# A nanobody against a bacterial SRPBCC family protein

The starting nanobody sat on its target, a bacterial SRPBCC family protein or one domain of it, mainly through CDR2, with help from CDR3. All structures and binding changes here were computational predictions, and none was measured.

Target sequence: MNSKTLACVVSAPKEKVFRYLSNIENLPKWATEFCHELKVVDGKYKVLTCPAAGNMEVFFRIQADEKTGVIDMLAGPTEDQMAVFPTRVVELPGGSSAFIFTMFQPPGLPDEQFQAQYESLKKEFENLEREFGQK

Starting nanobody: QVQLQESGGGLVQAGGSLRLSCAASGSTIINAAVGWYRQAPGKQREFVAISMFFIVESAGSVKGRFTISRDNAKNTVYLQMNSLEPEDTAVYYCNVILDYKKYWGQGTQVTVSA

A model of the two together, with the target as the first chain:
């Protein structure tokens, strides 16, 4: 199983970065290669994905723990069939933070599709850098 | 318009294996959600497996036995079916979701004998 980890450093305190990323309402602001629209249907969040992500409707949830900085992001075609994307916000010196996002290539996902989603995440990290004023 | 053609079905003994193919034409499916569904006589069509983004999932009843994959060069989706059971007997349908539209193949029969 292949994996890819991305990290970005932003000029903002851990608490501010954690609060922004753990709030699902902010997903359309930064996950611009993935989230075209965020909807609530029957009390559940769904994402209408961008054309680069296949123009689909998926369930989306965030499970976050501020004490650890862990933000698990869950997406899938049904409520019971979701992939877990482990992420974490960590404190750095000088009032900076890092956001760490790991992707895993499940069996049967083509290499090209996995690489394309990695490139999309890199673009989305640029949105986070702009949001918090990277130096 | 996406058009889908399944193949690779047939008769197999319990414990055997089959590989289903679904050839797509009309558009590339690299960014599509692709999946397999099945329908046994007198039952509703049910989910078997899906591949979308970095998500690959299977129904609980086939988990560990069936694997969805694709070959982008051939614009083709596969379902590898191992350790087949008589309860897997059904018509298997390929499904593609692209640009908020769902496309279905015509199905291929899989029959698993005891």
């Amino acid at each position: 199983m292949n994996s890819k980890t991305l990290a970005c450093v932003v000029s903002a305190p851990k608490e501010k970065v954690f609060r922004y990323l753990s709030n699902i309402e902010n997903l359309p602001k930064w996950a611009t290669e993935f989230c075209h629209e965020l909807k609530v249907v029957d009390g559940k969040y769904k994402v209408l994905t961008c054309p680069a992500a296949g123009n689909m409707e998926v369930f989306f949830r965030i499970q976050a723990d501020e004490k650890t900085g862990v933000i698990d992001m869950l997406a899938g075609p049904t409520e019971d069939q979701m992939a877990v994307f482990p992420t974490r916000v960590v404190e750095l010196p000088g009032g900076s933070s890092a956001f760490i996002f790991t992707m895993f290539q499940p069996p049967g996902l083509p290499d090209e599709q996995f690489q394309a989603q990695y490139e999309s995440l890199k673009k989305e990290f640029e949105n986070l850098e702009r949001e918090f004023g990277q130096k | 318009q996406v058009q889908l053609q399944e193949s690779g079905g047939g008769l197999v003994q319990a414990g055997g294996s089959l590989r289903l193919s679904c050839a797509a034409s009309g558009s590339t499916i690299i960014n599509a959600a692709v999946g397999w569904y099945r329908q046994a006589p007198g039952k509703q069509r049910e989910f078997v497996a899906i591949s979308m983004f970095f998500i690959v999932e299977s129904a609980g009843s086939v988990k560990g036995r069936f694997t969805i994959s694709r070959d982008n060069a051939k614009n083709t989706v596969y379902l590898q079916m191992n350790s087949l059971e008589p309860e897997d007997t059904a018509v298997y349908y390929c499904n593609v979701i692209l640009d908020y539209k769902k496309y279905w193949g015509q199905g291929t029969q899989v029959t698993v004998s005891a």

Numbering runs sequentially along each chain. The binder's CDR2 spread across target Phe34, Met56, Pro77 and Phe85, while its CDR3 met the loop carrying target Asn55. Each trial modified the parent sequence, meaning the best design so far.

## CDR2 and the neighboring loops

Trial 1 combined A33E and F54Y. Binder Ala33 had rested on target Met56, and Phe54 on target Phe85, Met103 and Gln117. Once these replacements were introduced, the predicted interaction weakened. No reliable pose emerged, so any explanation was tentative, though a charge beside Met56 may have been costly.

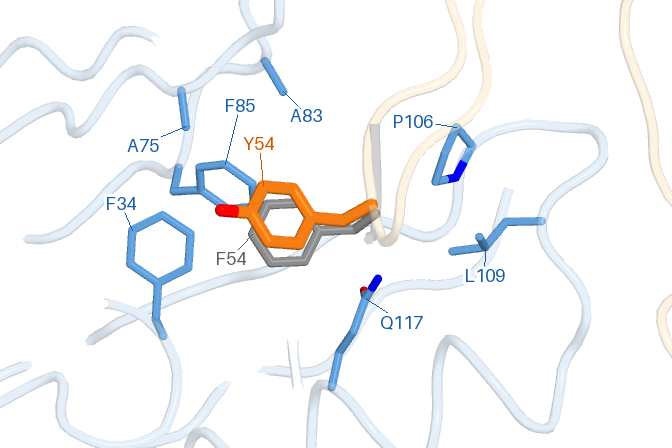
F54Y near target Phe34, Phe85 and Gln117, with the old side chain gray, the new one orange and target residues blue. The close-ups each come from a single predicted structure, whose polar contacts are dashed; the discussion ignores those that don't recur across predictions.

Trial 2 made F53P, F54W and I55M. Phe53 had touched target Phe34, Thr49, Ala53 and Met56, Phe54 lay against target Phe85, Met103 and Gln117, and Ile55 against target Ala83. The predicted effect on affinity was strongly beneficial, and this became the parent sequence.

Pro53 gave up the packing but kept a backbone hydrogen bond to target Gln117. Trp54 contacted target Phe34, Met56, Val58, Ala75 and Phe85 and hydrogen-bonded to the Ala75 backbone. Met55 spread over target Pro77, Gln81, Met82 and Ala83. Proline may have made room for the larger ring, although the three contributions could not be separated.

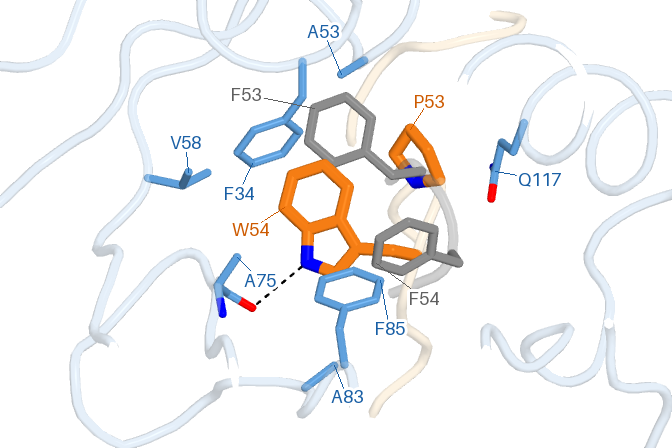
F54W and F53P amid target Phe34, Val58, Ala75, Phe85 and Gln117.

Trial 3 paired M55Q with V56I. Met55 had covered target Pro77 and Gln81 through Ala83, and Val56 had met target Pro106 and Pro107. The pair was predicted to be unfavorable for binding. Gln55 retained only Ala83, Ile56 moved to target Gly108 and Leu109, and Trp54's hydrogen bond switched from target Ala75 to Ala53. Polar glutamine probably covered this patch less well than methionine.

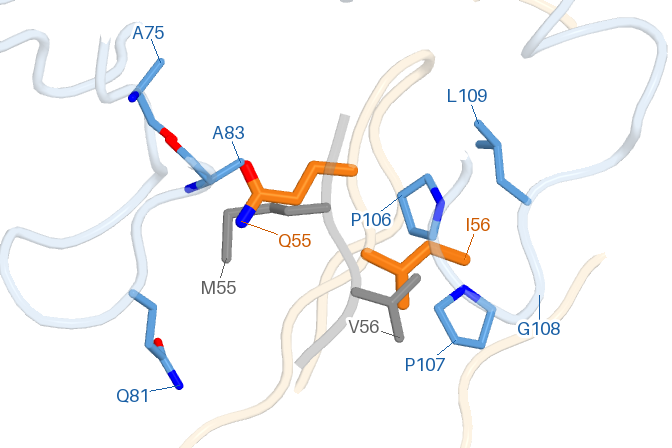
M55Q and V56I with target Gln81, Ala83 and Pro106 through Leu109.

Trial 4 introduced E57Y and Y100H. Glu57 had touched target Gln81. Tyr100 had packed against target Leu48, Asn55 and Met56, hydrogen-bonding to the backbones of Thr49 and Asn55. With both replacements in place, the binder was predicted to underperform the parent sequence. Tyr57 still met Gln81, but His100 engaged only Asn55, suggesting that the smaller ring could not span tyrosine's site.

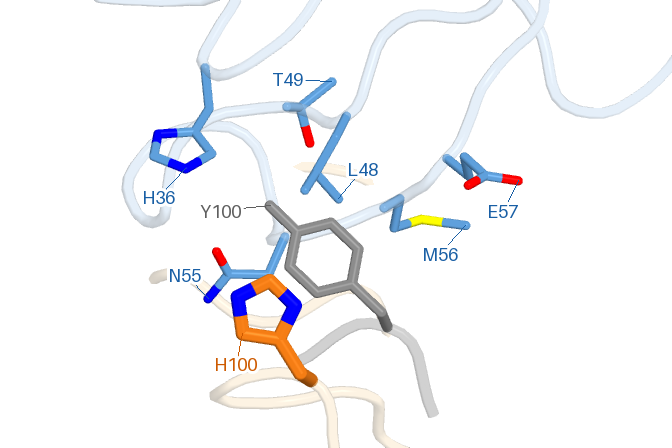
Y100H beside target Leu48, Thr49, Asn55 and Met56.

## Around target Phe34 and Asn55

Trial 5 made N31Q, W54L and L98H. Asn31 had touched target Ala52, Trp54 had occupied the pocket between target Phe34, Ala75 and Phe85, and Leu98 had grazed target Asn55. This variant was expected to bind less tightly than the parent sequence. Gln31 added a backbone hydrogen bond to target Gly54, and His98 remained peripheral. Leu54 reached only target Phe34 and Gln117, probably leaving the pocket underfilled.

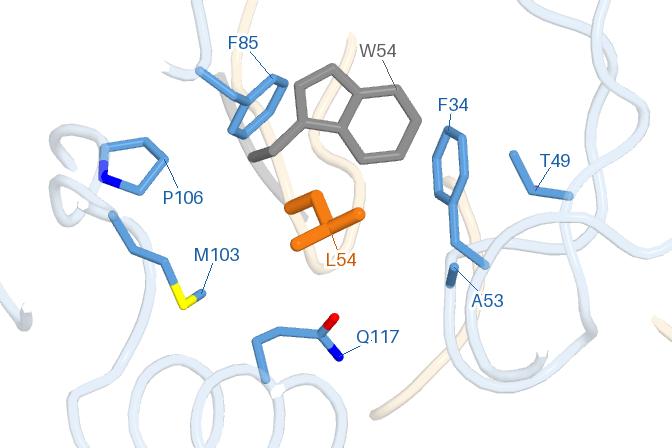
W54L with target Phe34, Phe85 and Gln117.

Trial 6 combined W54R, I97V and Y100I. Trp54 had filled its pocket, Ile97 had leaned on target Met56, and Tyr100 had bridged target Leu48 and Asn55. The modelled interface afterward was much less stable. The pose shifted, and Val97 and Ile100 scarcely reached the target. Arg54 formed a salt bridge with target Glu124 and a hydrogen bond to Gln117, apparently poor compensation for losing both aromatic side chains.

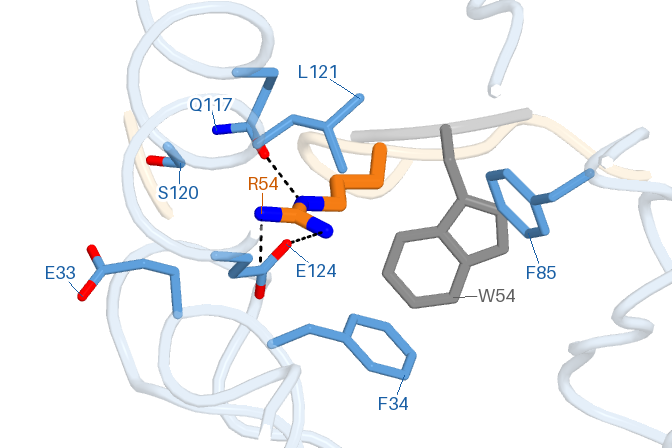
W54R with target Phe34, Gln117 and Glu124.

Trial 7 tested L98F and Y100A. Leu98 had only brushed target Asn55, whereas Tyr100 had lain against target Leu48, Asn55 and Met56. Once these were introduced, the computed interaction weakened. Phe98 found no stable contact, and Ala100 kept just the backbone hydrogen bond with Asn55. The missing tyrosine packing and bond to target Thr49 were the likely cost.

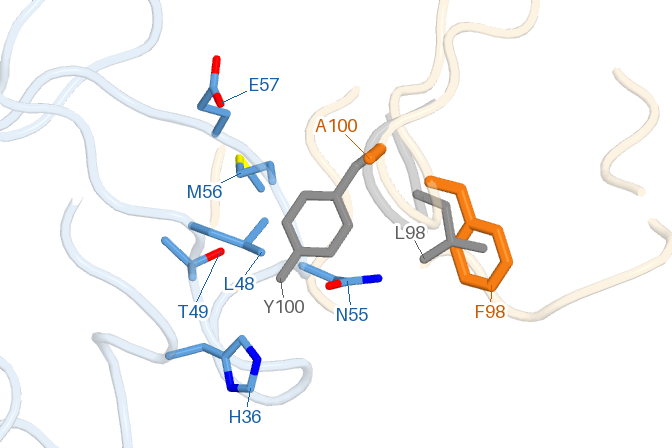
Y100A and L98F near target Leu48, Thr49, Asn55 and Met56.

## CDR2 from target Pro77 to Pro107

Trial 8 paired M52Y with V56L. Met52 had sat on target Met56 and Pro77, and Val56 on target Pro106 and Pro107. The expected effect on affinity was strongly detrimental. Tyr52 added target Val58, and Leu56 traded Pro107 for Gly108. However, Trp54 lost its bond to target Ala75, and Met55 left target Pro77 and Gln81. The extra bulk seemed to displace these neighbors.

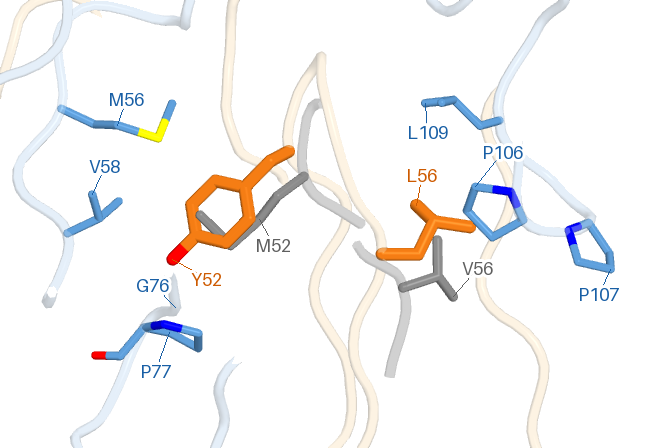
M52Y and V56L with target Met56, Val58, Pro77, Pro106 and Pro107.

Trial 9 made W54Y and E57H. Trp54 had been hydrogen-bonded to target Ala75 within the pocket, and Glu57 had touched target Gln81. The prediction for this pair was highly unfavorable. Tyr54 met target Phe34, Ala53 and Gln117, leaving Val58, Ala75 and Phe85 behind. His57 contacted target Pro77, Gln81 and Met82, but Met55 lost those same partners. Tyrosine's hydroxyl may have suited the largely nonpolar pocket poorly.

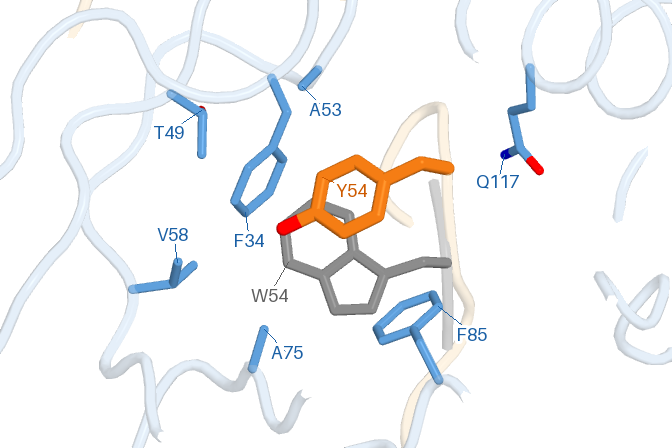
W54Y with target Phe34, Ala53, Ala75, Phe85 and Gln117.

Trial 10 introduced W54F and E57N, again replacing the tryptophan bonded to target Ala75 and the glutamate on target Gln81. With these in place, the binder was predicted to fall far short of the parent sequence. Phe54 kept target Phe34, Ala75 and Phe85 but lost Met56, Val58 and the hydrogen bond, while Asn57 hardly reached Gln81. Tryptophan's size and ring NH probably both mattered, though E57N may have shared the blame.

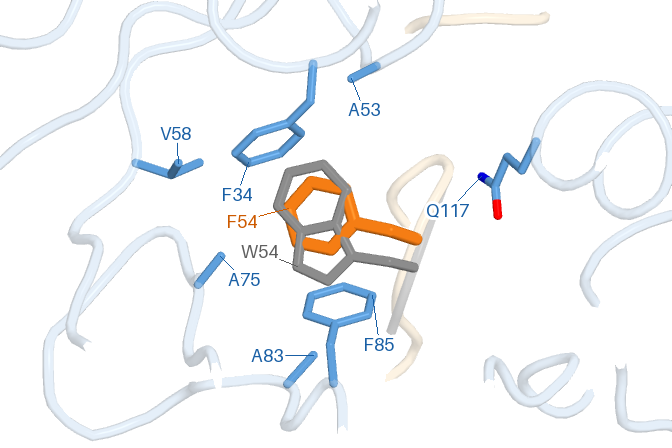
W54F among target Phe34, Val58, Ala75 and Phe85.

Trial 11 combined W54G, M55Q and Y100K, replacing the side chains that rested on target Phe85, Met82 and Leu48, respectively. This variant was expected to bind far less tightly than the parent sequence. It could not be placed with confidence, so its contacts were unknown. Removing so much hydrophobic surface was a plausible cause.

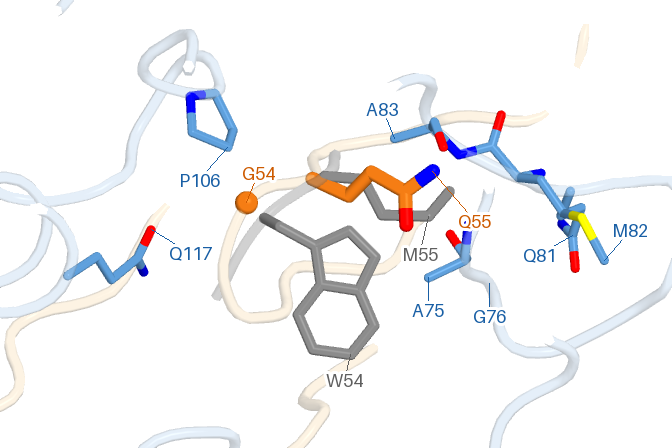
W54G and M55Q laid onto the parent sequence's pose, near target Ala75, Gln81, Met82 and Ala83.

## Contacts with target Met56 and Gln81

Trial 12 paired M52L with E57D. Met52 had contacted target Met56 and Pro77, and Glu57 had leaned on target Gln81. The modelled interface afterward was plausibly more stable, and the variant became the parent sequence. Leu52 kept both partners, Asp57 hydrogen-bonded to Gln81, and binder Arg70 gained a backbone hydrogen bond with target Gly108. The shorter acid may have been better placed, and leucine offered similar packing with less flexibility, but neither was tested alone.

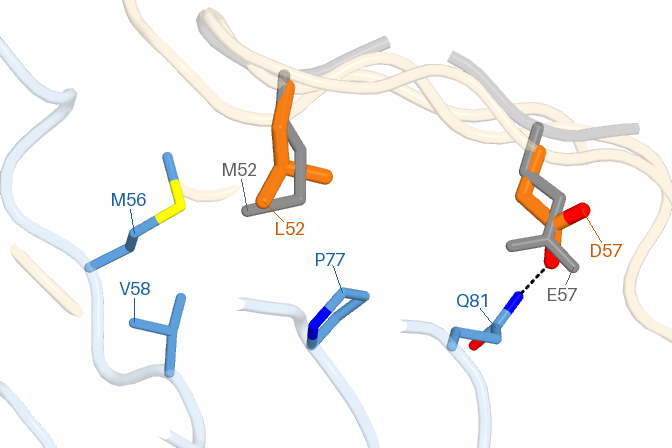
M52L and E57D with target Met56, Pro77 and Gln81.

Trial 13 made I30K and I97V. Ile30 had grazed target Gln113, and Ile97 now only skimmed target Gly54 and Met56. Once these were introduced, the predicted interaction strengthened, and both were carried forward. Val97 settled against Met56, while Lys30 had no persistent partner. These small changes did not clearly explain the gain. Valine had also appeared in trial 6, where the accompanying replacements may have masked any benefit.

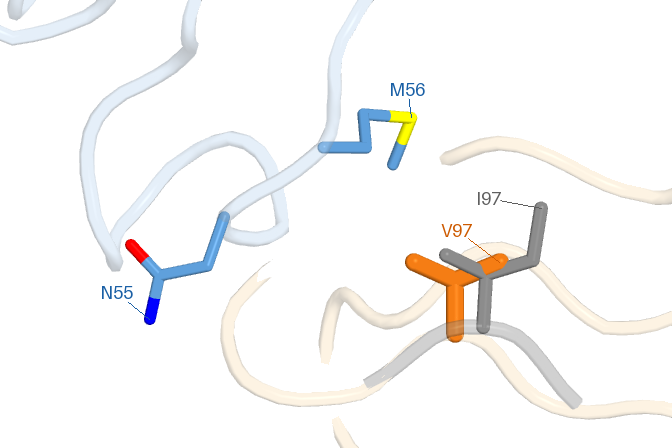
I97V beside target Asn55 and Met56.

Trial 14 tested V56H and V97R. Val56 had rested on target Pro106 and Pro107, and Val97 on target Met56. The computed effect on affinity was strongly detrimental. His56 kept only Pro107, and Arg97 left Met56, merely brushing target Pro77. Both nonpolar sites probably suited compact valine better than a larger polar or charged group.

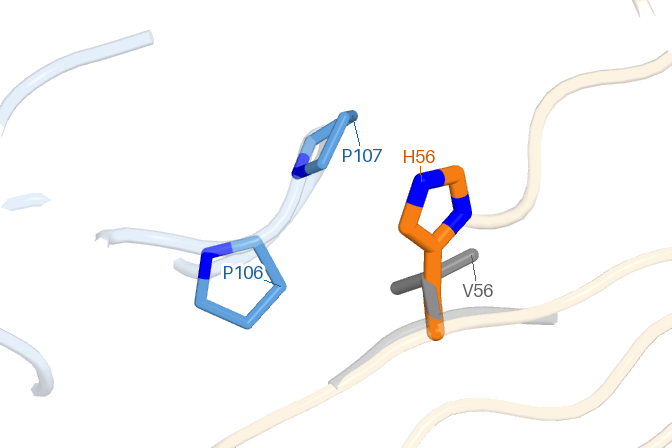
V56H next to target Pro106 and Pro107.

Trial 15 combined W54S and D57Y. Trp54 had contacted target Phe34, Val58, Ala75 and Phe85, and Asp57 had hydrogen-bonded to target Gln81. The pair was predicted to be highly unfavorable. Ser54 touched only target Gln117. Tyr57 took over the hydrogen bond to Ala75 and packed widely around it, but binder Ile50 and Leu52 lost target Pro77. A ring arriving from position 57 apparently could not stand in for Trp54.

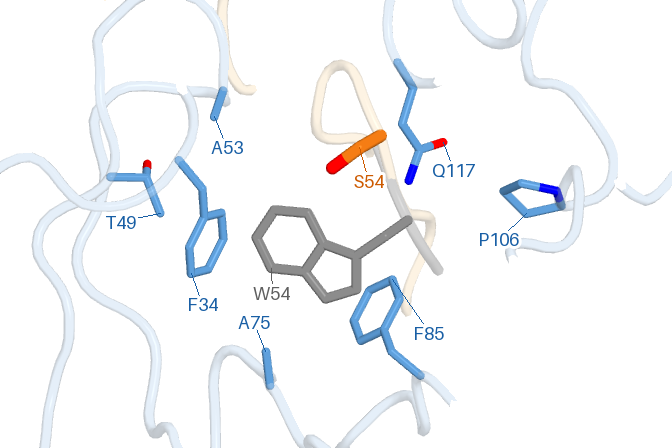
W54S with target Phe34, Ala75, Phe85 and Gln117.

## What the target wants from a binder

The best design came from trial 13 and carried I30K, M52L, F53P, F54W, I55M, E57D and I97V. Its interface was confidently modelled, and it was predicted to bind far better than the starting nanobody.

Final sequence: QVQLQESGGGLVQAGGSLRLSCAASGSTIKNAAVGWYRQAPGKQREFVAISLPWMVDSAGSVKGRFTISRDNAKNTVYLQMNSLEPEDTAVYYCNVVLDYKKYWGQGTQVTVSA

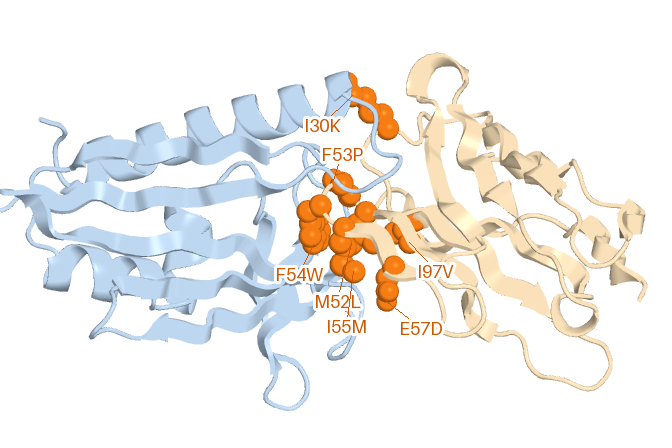
The final complex, with the target pale blue, the binder pale orange and side chains that differ from the start as orange spheres.

The predictions favored an interface carried by two aromatic binder residues. Trp54, preceded by Pro53, filled the pocket lined by target Phe34, Val58, Ala75 and Phe85 and bonded to the Ala75 backbone. Tyr100 covered target Leu48, Asn55 and Met56 while bonding to Thr49. Around them, the preference was for aliphatic side chains: Leu52 and Val97 on target Met56, Met55 along target Pro77 and Gln81 through Ala83, and Val56 on target Pro106 and Pro107. A short acid, Asp57, suited target Gln81.

Because replacements always came in groups, each preference remained an inference. The predictions argued against exchanging Trp54 or Tyr100, enlarging positions 52 and 56, or putting polar or charged groups at 33, 55 and 97. New contacts did not appear to pay when they came at the expense of the tryptophan pocket or the packing of Met55.